# Designing a minibinder for a Clostridium tetani sigma factor

The target was an RNA polymerase sigma factor from Clostridium tetani, possibly a single domain of it.

Target sequence: MMLNRNKNKDKSKHFNQLVSMIWPDVVKYIFSITKNETLTEDVLQNTLIIAYKNFSKLKDIDKFKSWVFTIARRESITLIKKYKREVTIKNNIIEIIPDENFSLPEQCILREELIML

Starting binder sequence: DDSDDERALFRIIRLMQELFQFFFKLIEEVEEELEENGNGDEDEIIVRVFEKFRKNSKDRLKDYMEEEKEERRRRQ

The predicted pose of the binder on its target:
């Protein structure tokens, strides 16, 4: 009984092993929702923090991948909504897409430079 | 448009390969710090370590994009 639950003493090592097996799939999943490199990075970080803090509560280790995907989906939706809300509050009535106080994903800047030099 | 999404995804995956090596080190540091510091607030230690990860990954994303700009200029 206690031997199986004592995996929590090696939490970080076990967590890292499991994440290393799935992280490319997690990134692909988040990007399919956000379509934005910067948001994907932010969602991924939040997902990993939440997963790490709650890892000891996961009773069925075989469900680790699906459990992380559930967190990632929720965090993707949450951050997209937060991002849109912050634009609306700061701009009042202007645009859905931010123009100044959002660091627009640097890919938008890079895309313009890709076209012209 | 699917090809544009694939290129962006490929860039993110390459960037994240480097950042996961750093992330795995930070996670191990959390466990070591919790073992050494019995007085520390676990949530505060976790937040502090992950804030370092967040800053590092944003800095690396900026550097990566700047390197791509420079490489394009050199190819001209």
């Amino acid at each position: 009984m206690m031997l199986n639950r004592n995996k929590n003493k090696d939490k970080s090592k076990h967590f890292n092993q499991l994440v290393s097996m799935i992280w490319p799939d997690v990134v692909k999943y988040i990007f399919s929702i956000t379509k934005n490199e910067t948001l994907t990075e932010d969602v991924l970080q939040n997902t990993l923090i939440i997963a790490y803090k709650n890892f000891s509560k996961l009773k069925d280790i075989d469900k680790f991948k699906s459990w992380v995907f559930t967190i990632a989906r929720r965090e993707s939706i949450t951050l997209i909504k937060k991002y849109k809300r912050e634009v609306t509050i700061k701009n009042n009535i202007i645009e859905i897409i931010p123009d100044e106080n959002f660091s627009l994903p640097e890919q938008c800047i890079l895309r313009e430079e890709l076209i012209m030099l | 448009d699917d090809s544009d999404d694939e290129r962006a995804l490929f860039r993110i995956i390459r960037l994240m390969q480097e950042l996961f090596q750093f992330f795995f080190k930070l996670i191990e540091e959390v466990e070591e710090e919790l073992e050494e510091n019995g007085n520390g607030d676990e949530d505060e230690i976790i937040v502090r370590v992950f804030e370092k990860f967040r800053k590092n990954s944003k800095d690396r994303l900026k550097d990566y994009m700047e390197e791509e700009k420079e490489e394009r200029r050199r190819r001209q």

All structures and binding effects described here were computed by a model, and none is an experimental finding.

1. With the starting design as the baseline, A8K and M16G raised predicted affinity. In the binder's first helix, M16 had rested against target W23, E41 and L44. Glycine gave up that packing, but its backbone hydrogen-bonded to W23, and the binder repositioned, bringing its L19 against target L44. K8 only grazed target E37, whereas alanine had contacted both F31 and E37. Removing bulk may have let the helix settle closer, although neither replacement was tested alone. This variant became the incumbent, the design to build on and compare against.

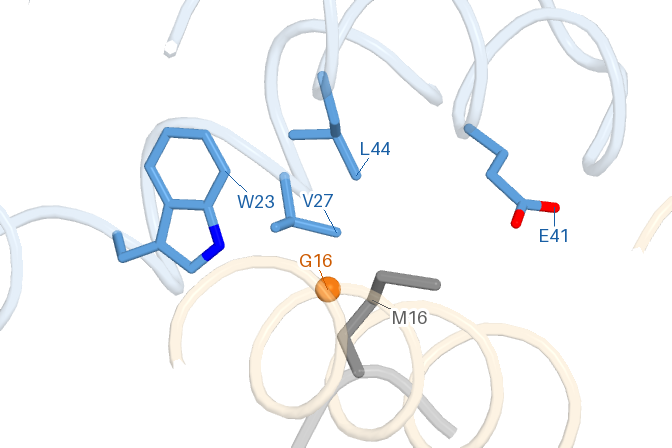
Binder M16G beside target W23, V27, E41 and L44, with the old side chain gray, the new one orange and target residues blue. The close-ups each come from a single predicted structure, whose polar contacts are dashed; the text follows the consensus of the predictions, so the two can differ.

2. R54Q and M65F were likely neutral for binding, relative to the incumbent. Both lay in the second helix. Position 54 exchanged faint contact with target Q45 and N46 for equally faint contact with N46 and I49. F65 reached target Y83 and I96, where methionine had no lasting partner, but the added hydrophobic contact brought no net benefit. The incumbent stayed.

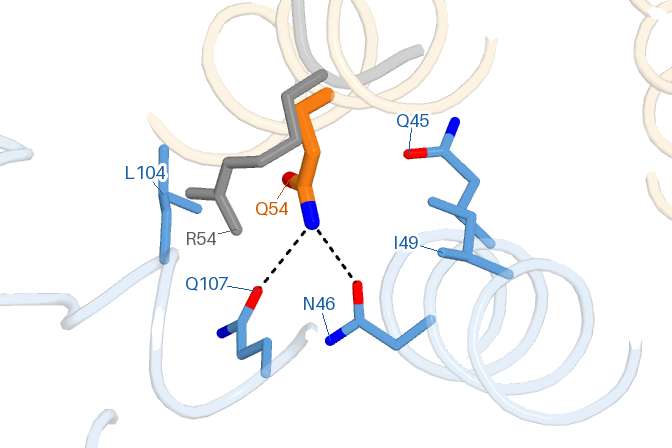
Binder R54Q with target Q45, N46, I49, L104 and Q107.

3. Introducing G16I and L61D sharply lowered predicted affinity, and the variant was discarded. The model could not place the binder reliably, so there were no new contacts to interpret. A branched isoleucine may have crowded the spot where the backbone of G16 met target W23. Aspartate also put a charge where L61 had brushed target T38, and either replacement could have contributed.

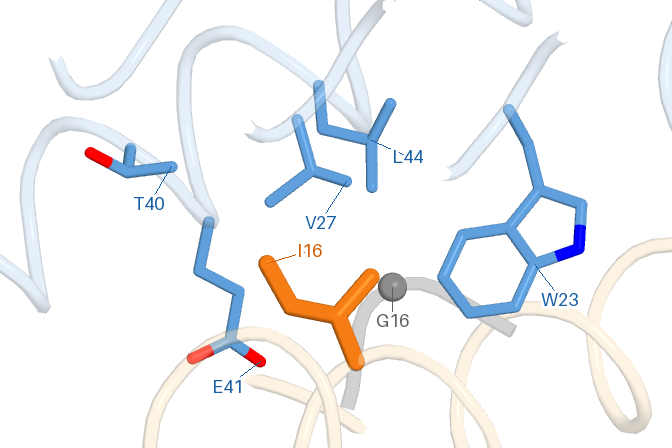
Binder G16I with target W23, V27, T40, E41 and L44.

4. Upon L19M and F20L, the complex was predicted to form more readily. M19 kept leucine's contacts with target L44 and Q45 and extended to E41 and L48. L20 retained the ring's contacts with target V19, S20 and W23, while trading N16 for L48. The binder shifted, and its R60 came against target D42. A flexible methionine beside a smaller leucine plausibly fitted this largely hydrophobic patch better. Both replacements entered the incumbent.

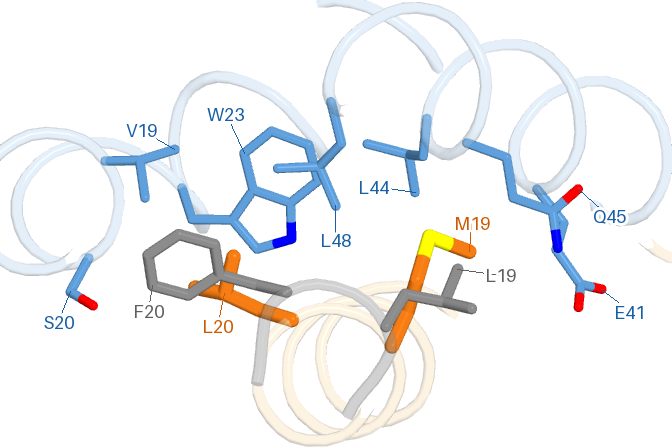
Binder L19M and F20L among target V19, S20, W23, E41, L44, Q45 and L48.

5. Where I13V, L20F and E35V were made, predicted affinity slipped. V13 still touched target K28. Restoring phenylalanine at position 20 again exchanged target L48 for N16, and the binder moved. V35 lay against target R5 but could not keep glutamate's salt bridge to K9. The bulkier ring and the missing charge were both plausible causes, and the incumbent was retained.

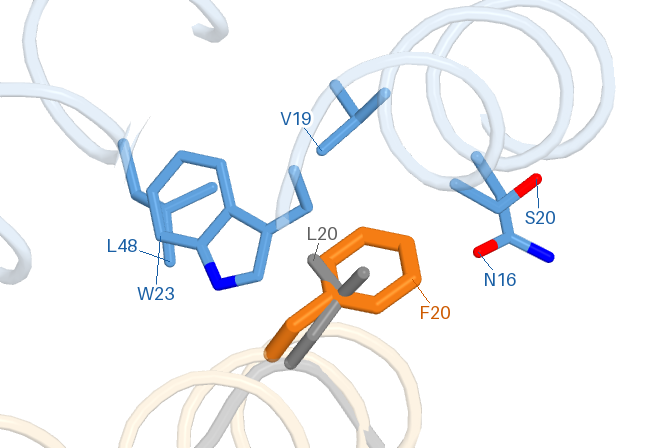
Binder L20F with target N16, V19, S20, W23 and L48.

6. Against the incumbent, F23Q and R54K greatly lowered predicted affinity and were dropped. F23, in the first helix, had lain against target L48 and Y52, whereas glutamine reached only L48. K54 lost arginine's contact with target I49 and merely skimmed Q45. Since R54K preserved the charge, the stronger suspect was the exchange of an aromatic ring for a polar amide on a hydrophobic surface.

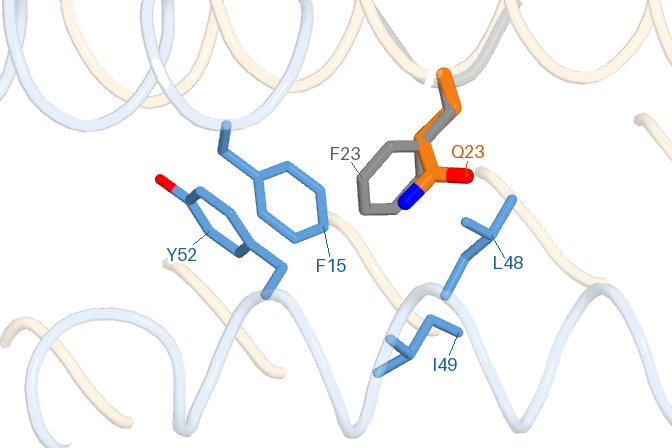
Binder F23Q with target F15, L48, I49 and Y52.

7. L9Y and E31K were likely neutral for binding. Y9 added target F31 to leucine's contact with K28. K31 kept the hydrogen bond to target S12 and added another to the backbone of N8, while the salt bridge between binder E35 and target K9 disappeared. The tolerated charge reversal suggested that position 31 did not need to be acidic. The incumbent was unchanged.

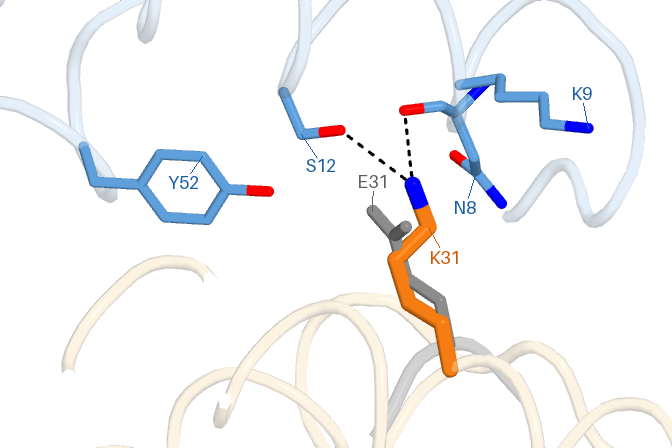
Binder E31K with target N8, K9, S12 and Y52.

8. Introducing F50W and L61N kept predicted affinity level with the incumbent's. In the second helix, F50 had spanned target I49 and K53, but the larger tryptophan contacted only I49. N61 gave up leucine's contact with target E86 and just brushed D42. Both positions appeared to allow some variation, though neither replacement was kept.

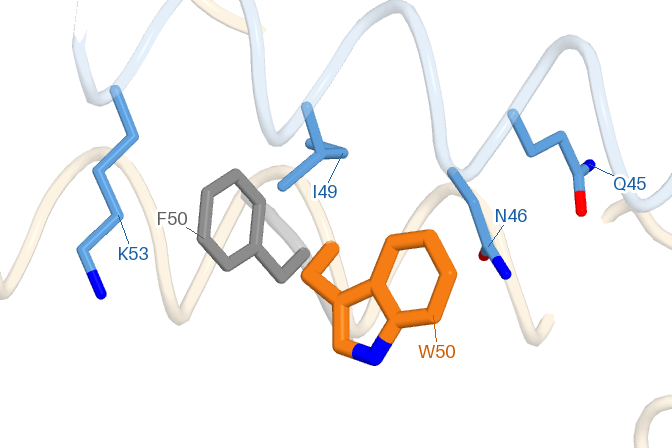
Binder F50W with target Q45, N46, I49 and K53.

9. Upon R11F and F23H, the complex was predicted to form less readily. F11 forfeited arginine's salt bridge to target E37 and hardly touched it. H23 remained against target L48 and Y52 and hydrogen-bonded to N16, and the binder shifted. Histidine's smaller, more polar ring may have been a poor substitute for phenylalanine, but the lost salt bridge could also explain the decline. The incumbent stood.

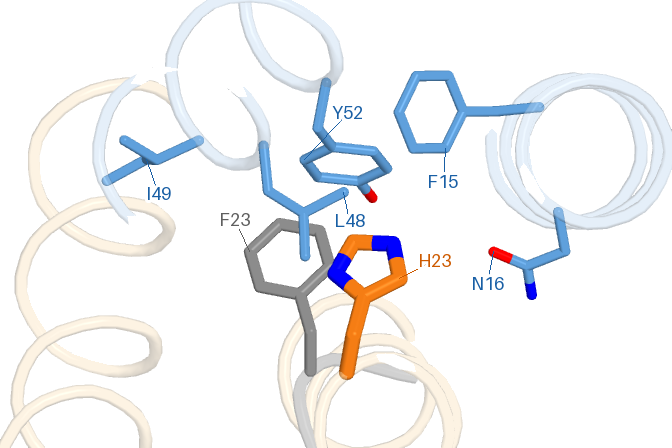
Binder F23H with target F15, N16, L48, I49 and Y52.

10. Where R60V and D63E were made, predicted affinity was preserved. R60, in the second helix, had formed salt bridges with target E41 and D42 and a hydrogen bond with Q45, while D63 had touched T38. Neither new side chain held a lasting contact. Exposed salt bridges often contribute little because water competes for the charges, which may explain why these were dispensable. The incumbent remained.

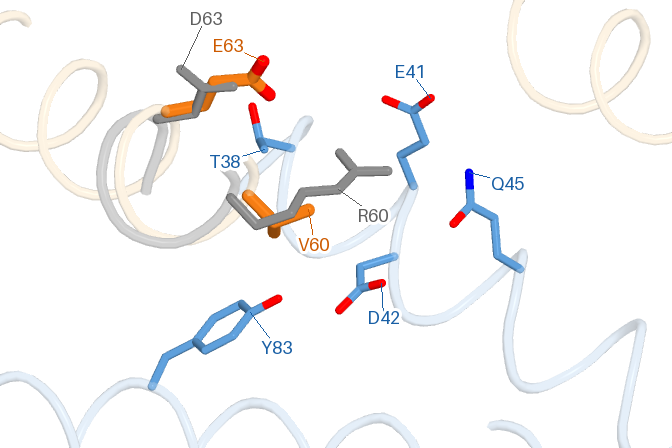
Binder R60V and D63E with target T38, E41, D42, Q45 and Y83.

11. With the incumbent as the baseline, I12S, E35Q and E67Y left predicted affinity about the same. I12 had nestled among target V27, F31, E37 and T40, which serine scarcely reached. Q35 lost the salt bridge to target K9, and Y67 lost hydrogen bonds to E37 and T38. Removing E67 may have relieved repulsion from target E37, and binder L9 gained contact with target F31, but the contacts did not fully explain this tolerance. The variant was not adopted.

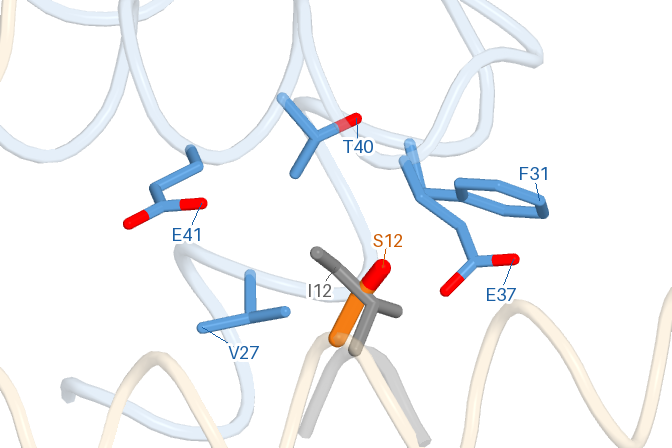
Binder I12S with target V27, F31, E37, T40 and E41.

12. L9M and F23N were likely to be highly detrimental to binding, and the incumbent was kept. M9 contacted target K28 and F31, as the tolerated tyrosine had, which pointed to position 23. Asparagine there hydrogen-bonded to target Q45 and still touched L48 but lost Y52. Binder F53 also lost contact with target L48 and I49. As with glutamine, an amide seemed unable to replace the ring's hydrophobic coverage.

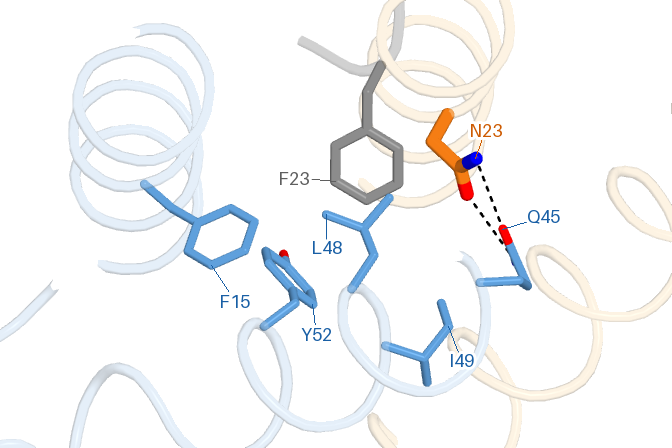
Binder F23N with target F15, Q45, L48, I49 and Y52.

13. Introducing L20Y and I27F lowered predicted affinity. Y20 kept target V19, S20 and W23 but lost L48, while F27 contacted target Y52 as isoleucine had. The binder shifted, and its E31 no longer hydrogen-bonded to target S12. This echoed the variant containing L20F and suggested that a ring at position 20 seated the helix less well, although F27 might have shared responsibility. Neither replacement was retained.

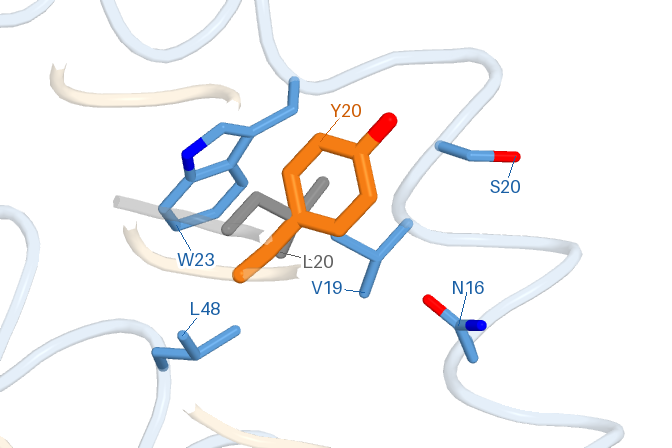
Binder L20Y with target N16, V19, S20, W23 and L48.

14. Upon E31N, E42R and I46E, the complex was predicted to form more readily. The shorter, neutral N31 kept the hydrogen bond to target S12 and also rested against N8. In the second helix, R42 hydrogen-bonded to target Y52, where glutamate had only brushed N8. E46 lightly touched target Y52 and K53, whereas isoleucine had no stable partner. As the binder shifted, its F23 gained target I49 and its F50 gained Y52. Closer engagement around Y52 may have helped, but no replacement could be credited alone. This variant became the incumbent.

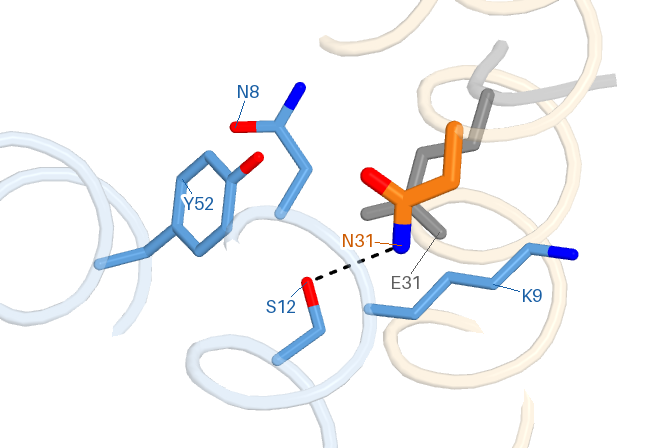
Binder E31N with target N8, K9, S12 and Y52.

15. Where K58R and E66A were made, predicted affinity slipped. K58 had only grazed target E41, and R58, E66 and A66 all lacked persistent contacts. Elsewhere, the hydrogen bond from binder R54 to target Q45 disappeared, along with some packing. The contacts at these second-helix positions offered little explanation for the decline. The incumbent stayed.

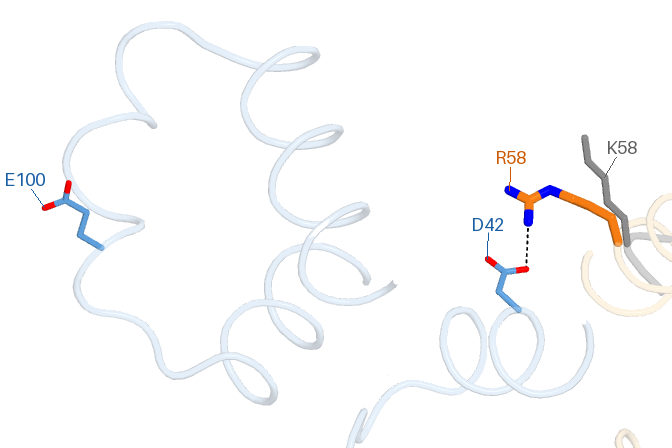
Binder K58R with target D42 and E100.

16. Relative to the incumbent, I13M and I27L lowered predicted affinity and were set aside. M13 extended beyond target K28 to P24 and V27, while L27 kept contact with target Y52. Binder I12 lost target E37, and binder R42 came near the like-charged target K11. Reaching more residues thus brought no net gain, perhaps because isoleucine's shape suited one or both sites better.

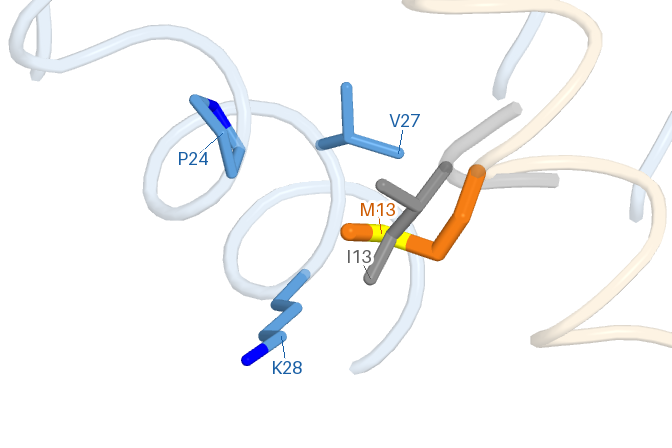
Binder I13M with target P24, V27 and K28.

17. I27L and K58R were likely detrimental to binding. L27 again touched target Y52, and R58 again found no lasting partner. Binder R42 and R54 lost their hydrogen bonds to target Y52 and Q45, respectively, and binder F23 lost target I49. Leucine may have subtly disturbed the fit around Y52. However, each replacement had already appeared in a less favorable variant, so their effects could not be separated. The incumbent held.

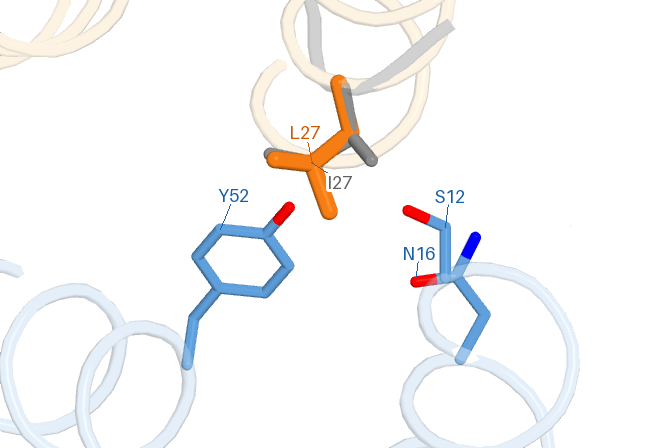
Binder I27L with target S12, N16 and Y52.

18. Introducing F23Y, N31Q and F53I lowered predicted affinity. Y23 kept target L48 and Y52, added F15 and hydrogen-bonded to N16, but lost I49. Q31 retained the bond to target S12 without touching N8. I53 stayed against target Q45, bonding to it through the backbone, but also lost I49. The new polar contacts apparently did not compensate for reduced hydrophobic packing, and the variant was not kept.

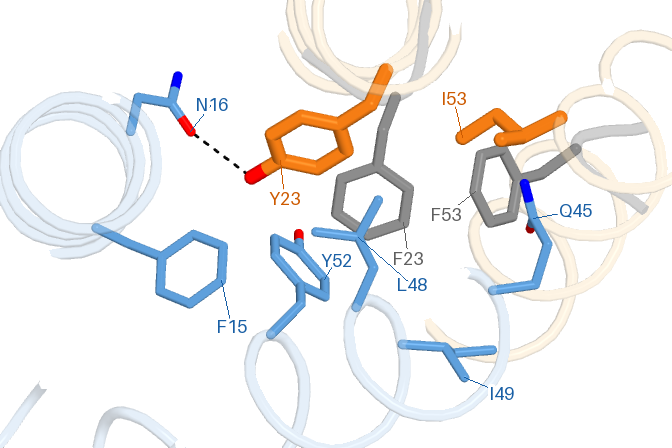
Binder F23Y and F53I with target F15, N16, Q45, L48, I49 and Y52.

The best design overall was variant 14, which carried A8K, M16G, L19M, F20L, E31N, E42R and I46E. It was predicted to bind far better than the starting design, with a confidently modelled interface.

Final binder sequence: DDSDDERKLFRIIRLGQEMLQFFFKLIEEVNEELEENGNGDRDEIEVRVFEKFRKNSKDRLKDYMEEEKEERRRRQ

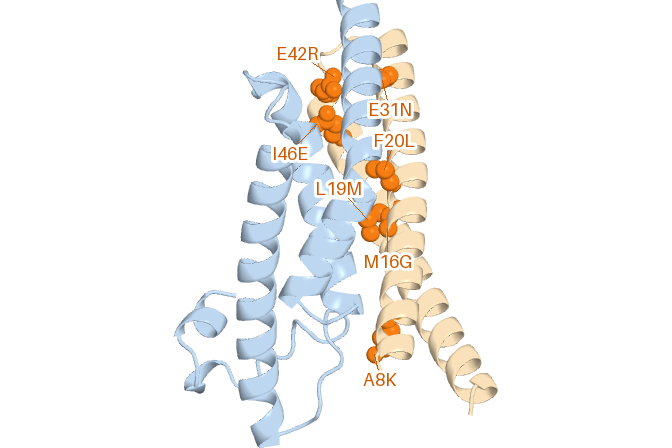
The final complex, with the target pale blue, the binder pale orange and side chains that differ from the start shown as orange spheres.

Although replacements were always tested in groups, the predictions favored a recognizable pattern. At the center, they preferred glycine at binder position 16, with its backbone bonded to target W23, methionine at 19 against target L44, and leucine at 20 against target V19, W23 and L48. Phenylalanine at binder position 23, covering target L48, I49 and Y52, had the most consistent support, since every variant that replaced it fared worse. Isoleucines at 13 and 27 were also preferred, and binder F50 and F53 completed the packing around target I49.

Toward the edge, the predictions favored polar partners, with binder N31 bonded to target S12 and binder R42 to target Y52. Variants altering positions 9, 12, 50, 60 and 61 could be tolerated, so an extensive set of contacts did not always mark an essential residue. The predictions argued against polar side chains at 23, especially amides, against aromatic rings at 20 and, less certainly, against isoleucine at 16 and arginine at 58. Overall, they favored a closely fitted hydrophobic center over added bulk or extra salt bridges.